Designing an antibody Fv against a HIT family protein

Target, a HIT family protein from Streptomycetaceae: MTKTETETETETVKDMRDCAFCAIADGTAPANVVHEWPDALAIRPRSGGVNDGHVLVIPRVHVADAIEDPDVTAAAVRRAAQYAAEAGGDLNLITSVGADATQTVFHLHWHVVPRTAGDGLPLPWTPQHTARAAAAQNGAVS

Starting Fv, with the heavy and light chains each numbered sequentially: VH: QVQLQQPGAEVVKPGASVRLSCKASGYDFALYNMNWVKQRPGQGLEWIGNIYPLSGRINHNEKFKSKATLTADTSSSTAYMQLSSLTSDDSAVYYCARISLNSGSLEYWGQGTTLTVSS VL: DVQMTQSPASLSVSVGETVTITCRASENIDRNLAWYQQKQGKSPQLLVYAASNLAAGVPSRFSGSGSGTQYSLKINSLQSEDFGSYYCQHTKSVPLTFGSGTKLEIK

Computed backbone of the complex, before any changes:
């Protein structure tokens, strides 16, 4: 019990020391912060993201991903939804767990990705939907 | 509706300091940053900086870092900018402005305070 | 810091003409660009955001375009209420720098 608790606390503190999102949240690193809540903040991705309105909503509490602490995940996605409701328009809310899902920063973040018709941004099912639309167009039109 | 209220004019002497105010209403003041913009007579717009009232985070245009001090009072929903060591180059209209989350751009503007630095 | 180079500094044109104002950023700003109109004695008003989206209530004779480092505001068939000053601003990162402005005057 004691050994496990000590190791867990040490790992959590160590992960926080090198986290870029933690540094942004506590104000020691710069970022384009577009909105703040007591428990989270919304930032523009450093590279500009995938489109004009793409933001990241991140909790101030460090968890590596959406499965480490579901209560933190729920609070963070509530803030992402609040942001999205005010910003308006169609959008995707996305989070990735693990490197195979393309996660590269291991501090939970929710992508808010605005969408418009024809914007060319794929989702996991985009190839299948594109194939069905092409087949329907060729089959329906004589 | 978002409203940003600023006093219309201030007249001050060279070398003094002045504190300009921007009183916000119609939204939760603590959750949005407040921007300040300078415009000298007949000249363009210059972004001075912004403040995040909740965290106290401040970003400055480096040109104004020693000239302008930004503060916010969440209990009165008021942002302040203090300008120090005033010279004639500080005579200008000063606007406060807030982004809209829809546009990511400065959609809401105060009417501006005309500062005149004169002996 | 991102620098914004806006041109021309001024234009004298007649009602009904078409005008193009340009802004160049010193680095890629990924369409994080706004355009503002300012009539004499008034606060700036947002015209265009994210390079090409018209703000609410802005007439369709205004259009924004561009990507990367090059952006333009076009005003088709100028109306008398369109005279005033125009400013671009990048919104990518602090400092949120404005262009130097374009004064649009009646000829």
């Amino acid at each position: 019990m004691t050994k496990t608790e000590t190791e867990t606390e040490t790992e959590t503190v160590k992960d926080m020391r090198d986290c870029a999102f933690c540094a942004i949240a506590d104000g020691t690193a710069p970022a384009n912060v577009v909105h703040e809540w007591p428990d989270a903040l919304a930032i523009r991705p450093r590279s500009g993201g995938v489109n004009d309105g793409h933001v990241l909503v991140i909790p101030r509490v460090h968890v590596a991903d959406a499965i480490e602490d579901p209560d933190v995940t729920a609070a963070a996605v509530r803030r992402a939804a609040q942001y999205a409701a005010e910003a308006g328009g169609d959008l995707n809310l996305i989070t990735s767990v693990g490197a195979d899902a393309t996660q590269t920063v291991f501090h939970l973040h929710w992508h808010v990705v605005p969408r418009t018709a024809g914007d060319g941004l794929p989702l996991p099912w985009t190839p299948q939907h594109t194939a069905r639309a092409a087949a329907a167009q060729n089959g329906a039109v004589s | 509706q978002v409203q940003l209220q600023q006093p219309g004019a201030e007249v001050v002497k060279p070398g003094a300091s002045v504190r300009l105010s921007c009183k916000a209403s119609g939204y939760d003041f603590a959750l949005y940053n407040m921007n300040w913009v300078k415009q000298r007579p007949g000249q363009g717009l210059e972004w001075i900086g912004n403040i995040y009232p909740l965290s106290g985070r401040i970003n400055h245009n480096e040109k104004f870092k020693s000239k302008a001090t930004l503060t916010a009072d969440t209990s009165s929903s008021t942002a302040y900018m203090q300008l120090s060591s005033l010279t004639s180059d500080d005579s200008a209209v000063y606007y406060c402005a807030r982004i809209s989350l829809n546009s990511g751009s400065l959609e809401y503007w105060g009417q501006g305070t005309t500062l005149t630095v004169s002996s | 810091d991102v620098q914004m180079t806006q041109s021309p500094a001024s234009l004298s044109v007649s009602v009904g003409e078409t005008v193009t104002i340009t802004c160049r950023a010193s680095e890629n700003i990924d369409r994080n660009l706004a355009w503002y109109q300012q009539k004499q004695g008034k606060s700036p008003q947002l015209l265009v955001y994210a390079a090409s989206n018209l703000a609410a209530g802005v007439p369709s004779r205004f259009s924004g375009s561009g990507s990367g480092t090059q952006y333009s505001l076009k005003i088709n068939s100028l109306q008398s209420e369109d005279f005033g000053s125009y400013y671009c601003q990048h919104t990518k990162s602090v400092p949120l720098t404005f262009g130097s402005g374009t004064k649009l005057e009646i000829k």

All structures and binding effects here are computed predictions, not laboratory measurements.

1. Q: Does the variant with histidine in place of heavy Tyr32 and tyrosine in place of heavy Leu54 bind less well than the starting design? A: Yes, it is predicted to bind far less well, so the start remains the working design. Heavy Tyr32 rests against target His35 and hydrogen-bonds to target Glu86, while heavy Leu54 lies against target Glu36, Trp37 and Pro38. A bulky ring may fit that patch less well than leucine does, but the variant cannot be placed reliably on the target, and either replacement could be responsible.

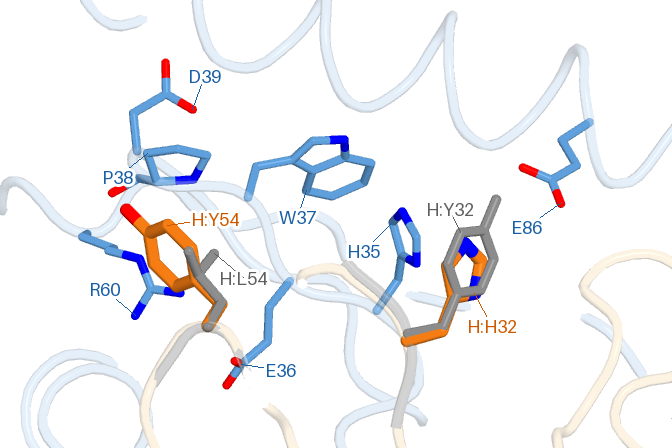
Heavy Tyr32 to histidine and heavy Leu54 to tyrosine are overlaid on the earlier pose near target His35, Trp37 and Glu86, with old side chains gray, new ones orange and target residues blue. The close-ups each come from a single predicted structure, whose polar contacts are dashed; the discussion ignores those that don't recur across predictions.

2. Q: What follows for target engagement from phenylalanine in place of heavy Leu54 and lysine in place of heavy Arg57? A: Much weaker engagement is predicted, and neither is kept. Heavy Arg57 forms a salt bridge with target Glu36 and a hydrogen bond to the backbone of target Ile24. Lysine keeps the charge but has less reach and fewer ways to hydrogen-bond, while phenylalanine again puts a ring where leucine fits. With no dependable model of the complex, both explanations are tentative.

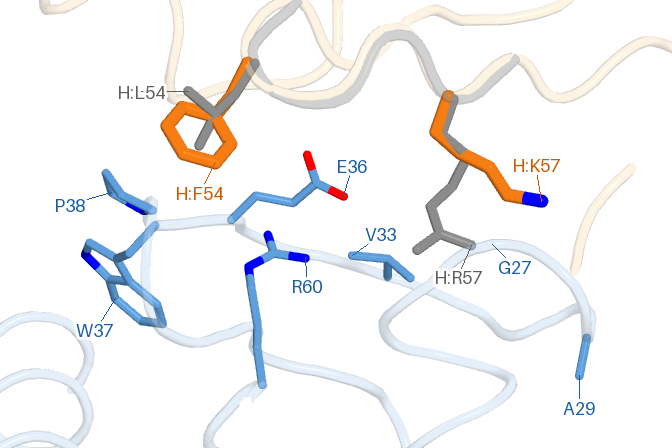
Heavy Leu54 to phenylalanine and heavy Arg57 to lysine are overlaid on the earlier pose near target Glu36, Trp37 and Pro38.

3. Q: What is the verdict on tyrosine in place of heavy Leu54 and asparagine in place of light Asp30: tighter, looser or the same? A: Far looser, by prediction, and the working design stands. Light Asp30 only grazes target Ser47, Gly48 and Asp52, so it seems to have little to lose. Suspicion falls more on disturbed packing at heavy position 54, although that replacement is not tested alone and the variant's position on the target is uncertain.

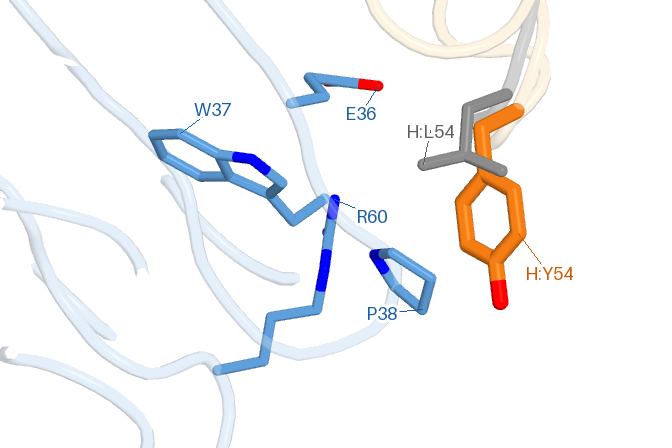
Heavy Leu54 to tyrosine is shown with target Glu36, Trp37 and Pro38.

4. Q: How would glycine in place of heavy Leu54 and asparagine in place of light Arg31 change engagement? A: They are predicted to weaken it greatly and are dropped. Glycine removes the side chain that meets target Trp37 and Pro38, and neutral asparagine cannot reproduce the salt bridge from light Arg31 to target Asp52. No trustworthy structure emerges, but losing nonpolar packing and a charge pair together could explain the result.

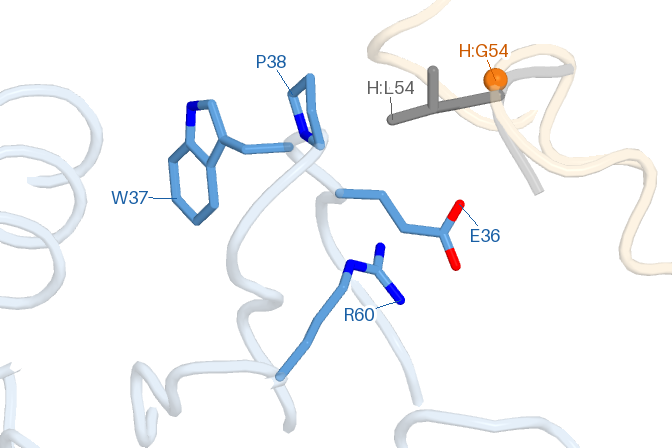
Heavy Leu54 to glycine is overlaid on the earlier pose near target Glu36, Trp37 and Pro38.

5. Q: Which direction does binding move with leucine in place of heavy Tyr52 and tyrosine in place of light Thr91? A: Sharply downward in the prediction, so neither carries forward. Heavy Tyr52 lies against target Val33 and Glu36 and hydrogen-bonds to the backbone of that valine, which a leucine side chain cannot do. Light Thr91 bonds to target Asn32 through its own backbone, which a larger side chain might displace. The new contacts are too uncertain to confirm either idea.

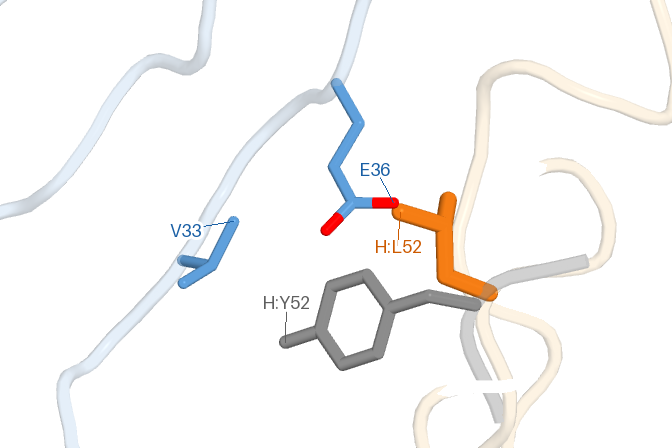
Heavy Tyr52 to leucine is overlaid on the earlier pose near target Val33 and Glu36.

6. Q: Could threonine in place of heavy Leu31 and lysine in place of heavy Asn102 boost binding? A: Yes, predicted binding improves, and this becomes the working design. Heavy Thr31 keeps leucine's backbone hydrogen bonds to target His35 and Glu36, trades contact with target Trp37 for packing against those two residues, and adds a side-chain hydrogen bond to the histidine. Heavy Lys102 only brushes target Ala87, losing asparagine's bond to that residue's backbone. Target Glu86 also loses its packing with heavy Tyr32 and its salt bridge with heavy Arg98. A small polar residue may suit this target strand well enough to outweigh the losses, though the two replacements are not tested separately.

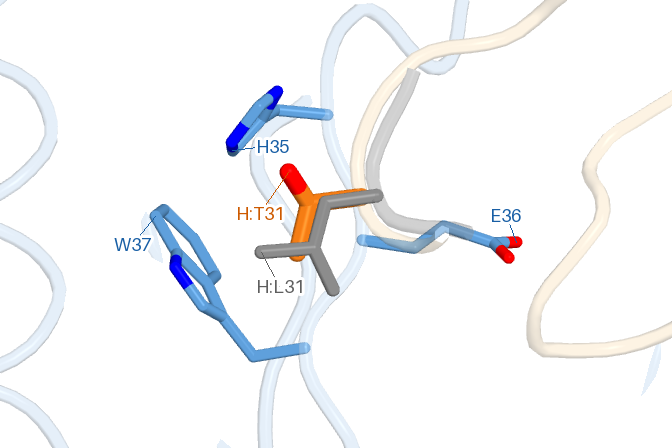
Heavy Leu31 to threonine is shown with target His35, Glu36 and Trp37.

7. Q: Does the variant with glycine in place of heavy Ile99 and tyrosine in place of light Thr91 bind less well than the working design? A: Yes, computed binding is far poorer, and it is set aside. Heavy Ile99 makes a nonpolar contact with target Val34. Glycine removes that side chain and may loosen the third heavy-chain binding loop. Tyrosine at light position 91 also appears in variant 5 and may share the blame, but neither variant gives a reliable structure.

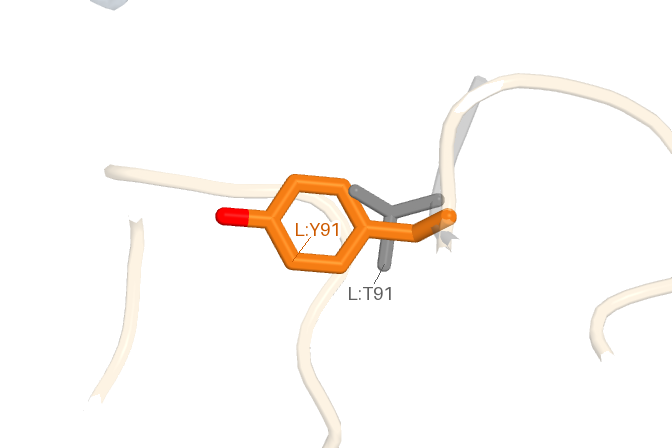
Light Thr91 to tyrosine is shown, with no target residue close enough to be drawn.

8. Q: What consequence do aspartate in place of heavy Thr31 and valine in place of heavy Lys102 have for engagement? A: Much weaker engagement is expected, so threonine and lysine stay. Heavy Thr31 sits against target His35 and Glu36, where aspartate would bring a negative charge beside the glutamate. Since heavy Lys102 hardly meets the target, repulsion is a plausible cause, though the variant's contacts cannot be established.

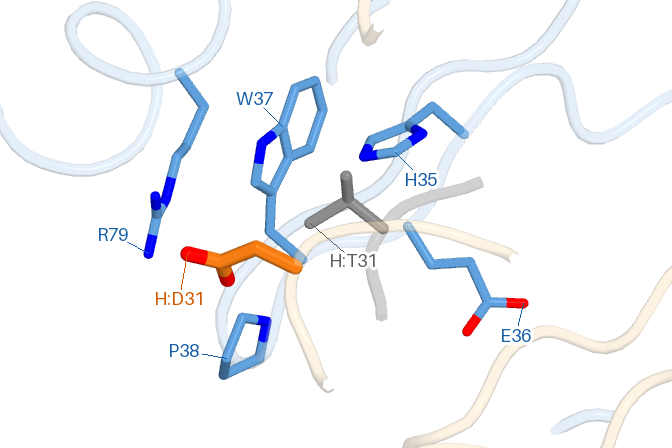
Heavy Thr31 to aspartate is shown with target His35, Glu36 and Trp37.

9. Q: Is binding tighter, looser or the same with tyrosine in place of heavy Leu101 and glutamate in place of light Lys92? A: It is modelled as much looser, and both are discarded. Heavy Leu101 nestles between target His35 on a strand and target Tyr83, Glu86 and Ala87 on a helix, a space that may be too tight for tyrosine. Light Lys92 uses its backbone to bond to target Asn32, so that contact says little about reversing its charge. How the variant would sit is unresolved.

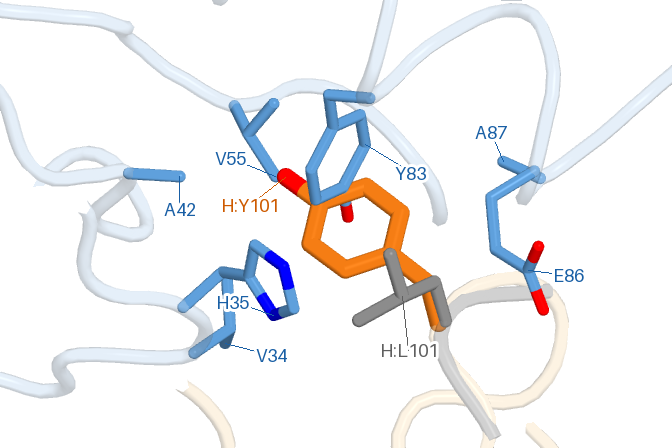
Heavy Leu101 to tyrosine is overlaid on the earlier pose near target His35, Tyr83, Glu86 and Ala87.

10. Q: How would histidine in place of heavy Tyr32 and tyrosine in place of light Ala50 change engagement? A: They strengthen predicted engagement, and both join the working design. Heavy His32 preserves the packing against target His35 and the hydrogen bond to target Glu86. Where light Ala50 touches only target Asp52, tyrosine spreads across target Arg44, Asp52 and Gly53 and hydrogen-bonds to the arginine. Heavy Arg98 regains its salt bridge with target Glu86, and the backbone of heavy Gly104 gains a bond to target Arg44. A ring with a polar tip plausibly fills space that alanine leaves open, but the gain belongs to the pair. The result also suggests that histidine is not the main problem in variant 1.

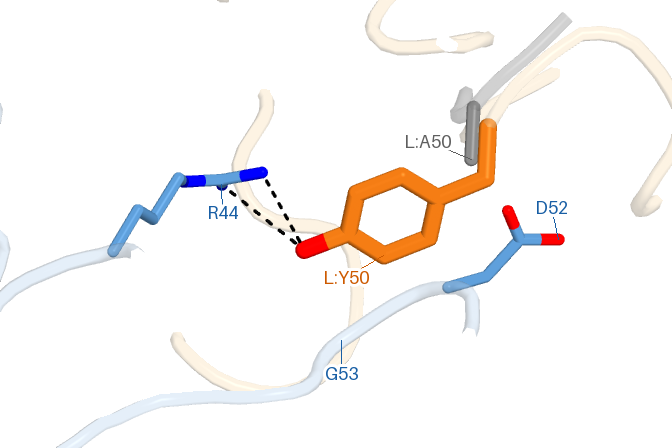
Light Ala50 to tyrosine is shown with target Arg44, Asp52 and Gly53.

11. Q: Which way does binding move with phenylalanine in place of heavy Arg57 and asparagine in place of heavy Arg98? A: Steeply downward, as computed, so both arginines stay. Heavy Arg57 pairs with target Glu36, despite lying near the positive target Arg60, and heavy Arg98 pairs with target Glu86. Phenylalanine instead leans on target Gly27, asparagine finds no lasting contact, and heavy Thr31 stops packing against target Glu36. Leaving both glutamates without their charged partners probably costs more than the new packing returns.

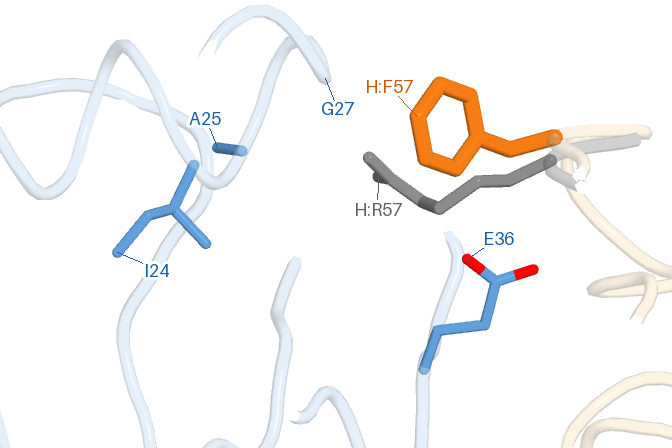
Heavy Arg57 to phenylalanine is shown with target Ile24, Gly27 and Glu36.

12. Q: Could tyrosine in place of both heavy Arg57 and heavy Gly104 boost binding? A: No, predicted binding falls greatly, and the working design is unchanged. The salt bridge to target Glu36 and the backbone bond to target Arg44 disappear, and neither tyrosine makes a stable contact. The Fv shifts, parting heavy Ile99 from target Val34 and heavy Leu101 from target His35, and breaking the bond from light Tyr50 to target Arg44. Lost charge, added bulk or both may unseat it.

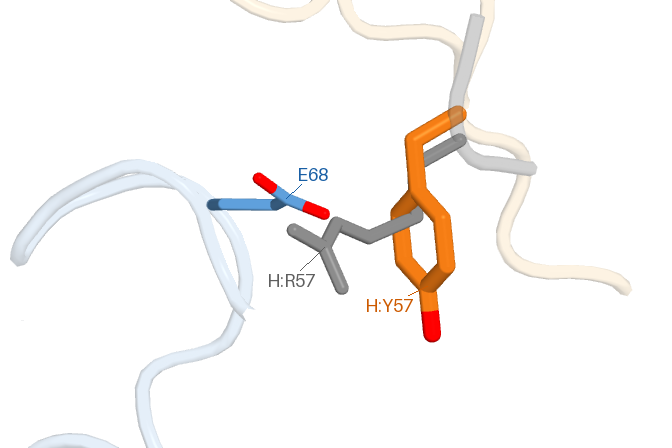
Heavy Arg57 to tyrosine is shown with target Glu68, with the old binder overlaid on the new pose.

13. Q: Does the variant with phenylalanine in place of heavy Thr31 and alanine in place of light Tyr50 bind less well than the working design? A: Yes, far less well in the prediction, and it is not adopted. Heavy Phe31 keeps the backbone bonds and the contact with target His35, but lies against target Trp37 and Pro38 instead of Glu36. Light Ala50 reaches only target Asp52, and target Arg44 loses its bonds to both light Tyr50 and heavy Gly104. Uncovering that arginine is a likely cost, though phenylalanine may contribute.

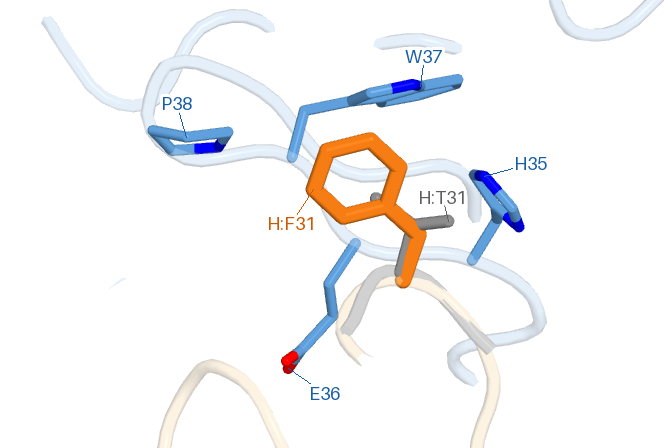
Heavy Thr31 to phenylalanine is shown with target His35, Glu36, Trp37 and Pro38.

14. Q: What happens to engagement with asparagine in place of both heavy Leu101 and heavy Gly104? A: It is expected to be much weaker, and neither is retained. Polar asparagine is probably a poor substitute for leucine against target Tyr83 and Ala87. At heavy position 104, a side chain may disturb the backbone's approach to target Arg44, which would also fit variant 12. The modelled complex is too uncertain to check either inference.

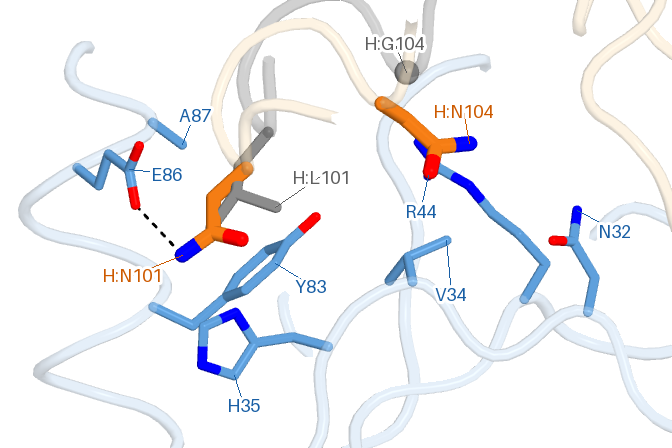
Heavy Leu101 and heavy Gly104, each changed to asparagine, are shown with target His35, Arg44, Tyr83 and Ala87.

15. Q: What is the verdict on asparagine in place of heavy Ser55 and arginine in place of light Tyr50: tighter, looser or the same? A: Far looser binding is predicted, so the working design holds. Heavy Ser55 hydrogen-bonds to target Glu36 through both backbone and side chain, a geometry the longer asparagine may not match. Arginine at light position 50 could pair with target Asp52, but it removes the ring and brings positive charge near target Arg44. No reliable structure shows which effect matters.

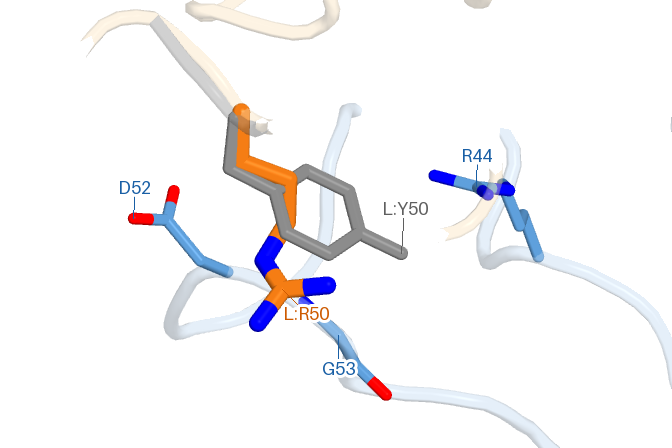
Light Tyr50 to arginine is overlaid on the earlier pose near target Arg44, Asp52 and Gly53.

16. Q: How would leucine in place of heavy Thr31 and alanine in place of light Tyr50 change engagement? A: They greatly weaken computed engagement and are not carried forward. Both restore starting residues, giving up the threonine against target His35 and Glu36 and the tyrosine across target Arg44, Asp52 and Gly53. The variant has no clear placement on the target. Heavy His32 and Lys102 remain, so they appear insufficient to sustain the earlier gains by themselves.

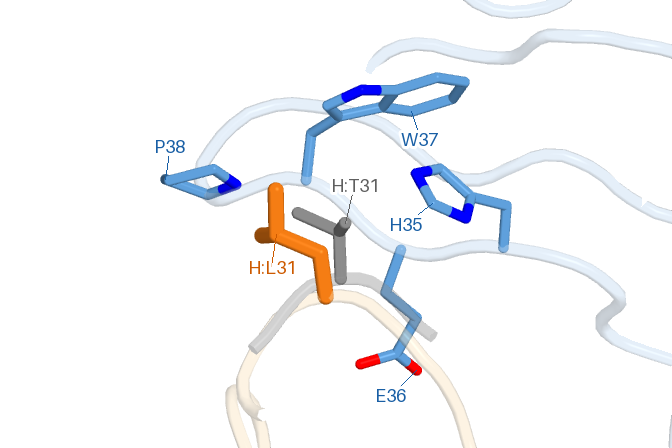
Heavy Thr31 to leucine is shown with target His35, Glu36, Trp37 and Pro38.

The best design overall is variant 10, which is predicted to bind far better than the start and has a confidently modelled interface. It carries threonine in place of heavy Leu31, histidine in place of heavy Tyr32, lysine in place of heavy Asn102 and tyrosine in place of light Ala50.

Final Fv: VH: QVQLQQPGAEVVKPGASVRLSCKASGYDFATHNMNWVKQRPGQGLEWIGNIYPLSGRINHNEKFKSKATLTADTSSSTAYMQLSSLTSDDSAVYYCARISLKSGSLEYWGQGTTLTVSS VL: DVQMTQSPASLSVSVGETVTITCRASENIDRNLAWYQQKQGKSPQLLVYYASNLAAGVPSRFSGSGSGTQYSLKINSLQSEDFGSYYCQHTKSVPLTFGSGTKLEIK

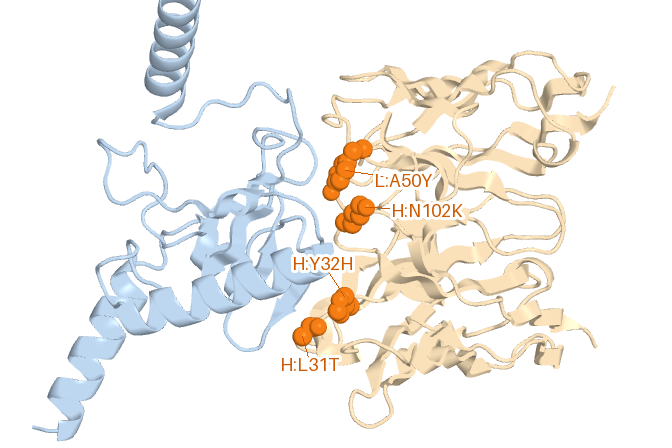
The whole final complex is shown with the target pale blue, the binder pale orange and the side chains that differ from the start as orange spheres.

Because every variant pairs two replacements, the preferences at single positions are inferences. Along target residues Val33 to Pro38, the predictions favor a small, neutral, polar residue at heavy position 31, hydrogen-bonding rings at heavy 32 and 52, and aliphatic side chains at heavy 54, 99 and 101, the last also reaching the target helix. They favor partners for the target's acids: heavy Ser55 and Arg57 for Glu36, heavy Arg98 for Glu86, and light Arg31 for Asp52. Around target Arg44, they favor tyrosine at light 50 and glycine at heavy 104, alongside the hydrogen bond from light Asn32, while the backbones of light Thr91 and Lys92 hold target Asn32.

The predictions disfavor giving up those salt bridges, placing like charges beside target Glu36 or Arg44, and shrinking light Tyr50 to alanine. They also weigh against rings or glycine at heavy 54, a bulkier or polar residue at heavy 101, and added bulk at heavy 104 or light 91.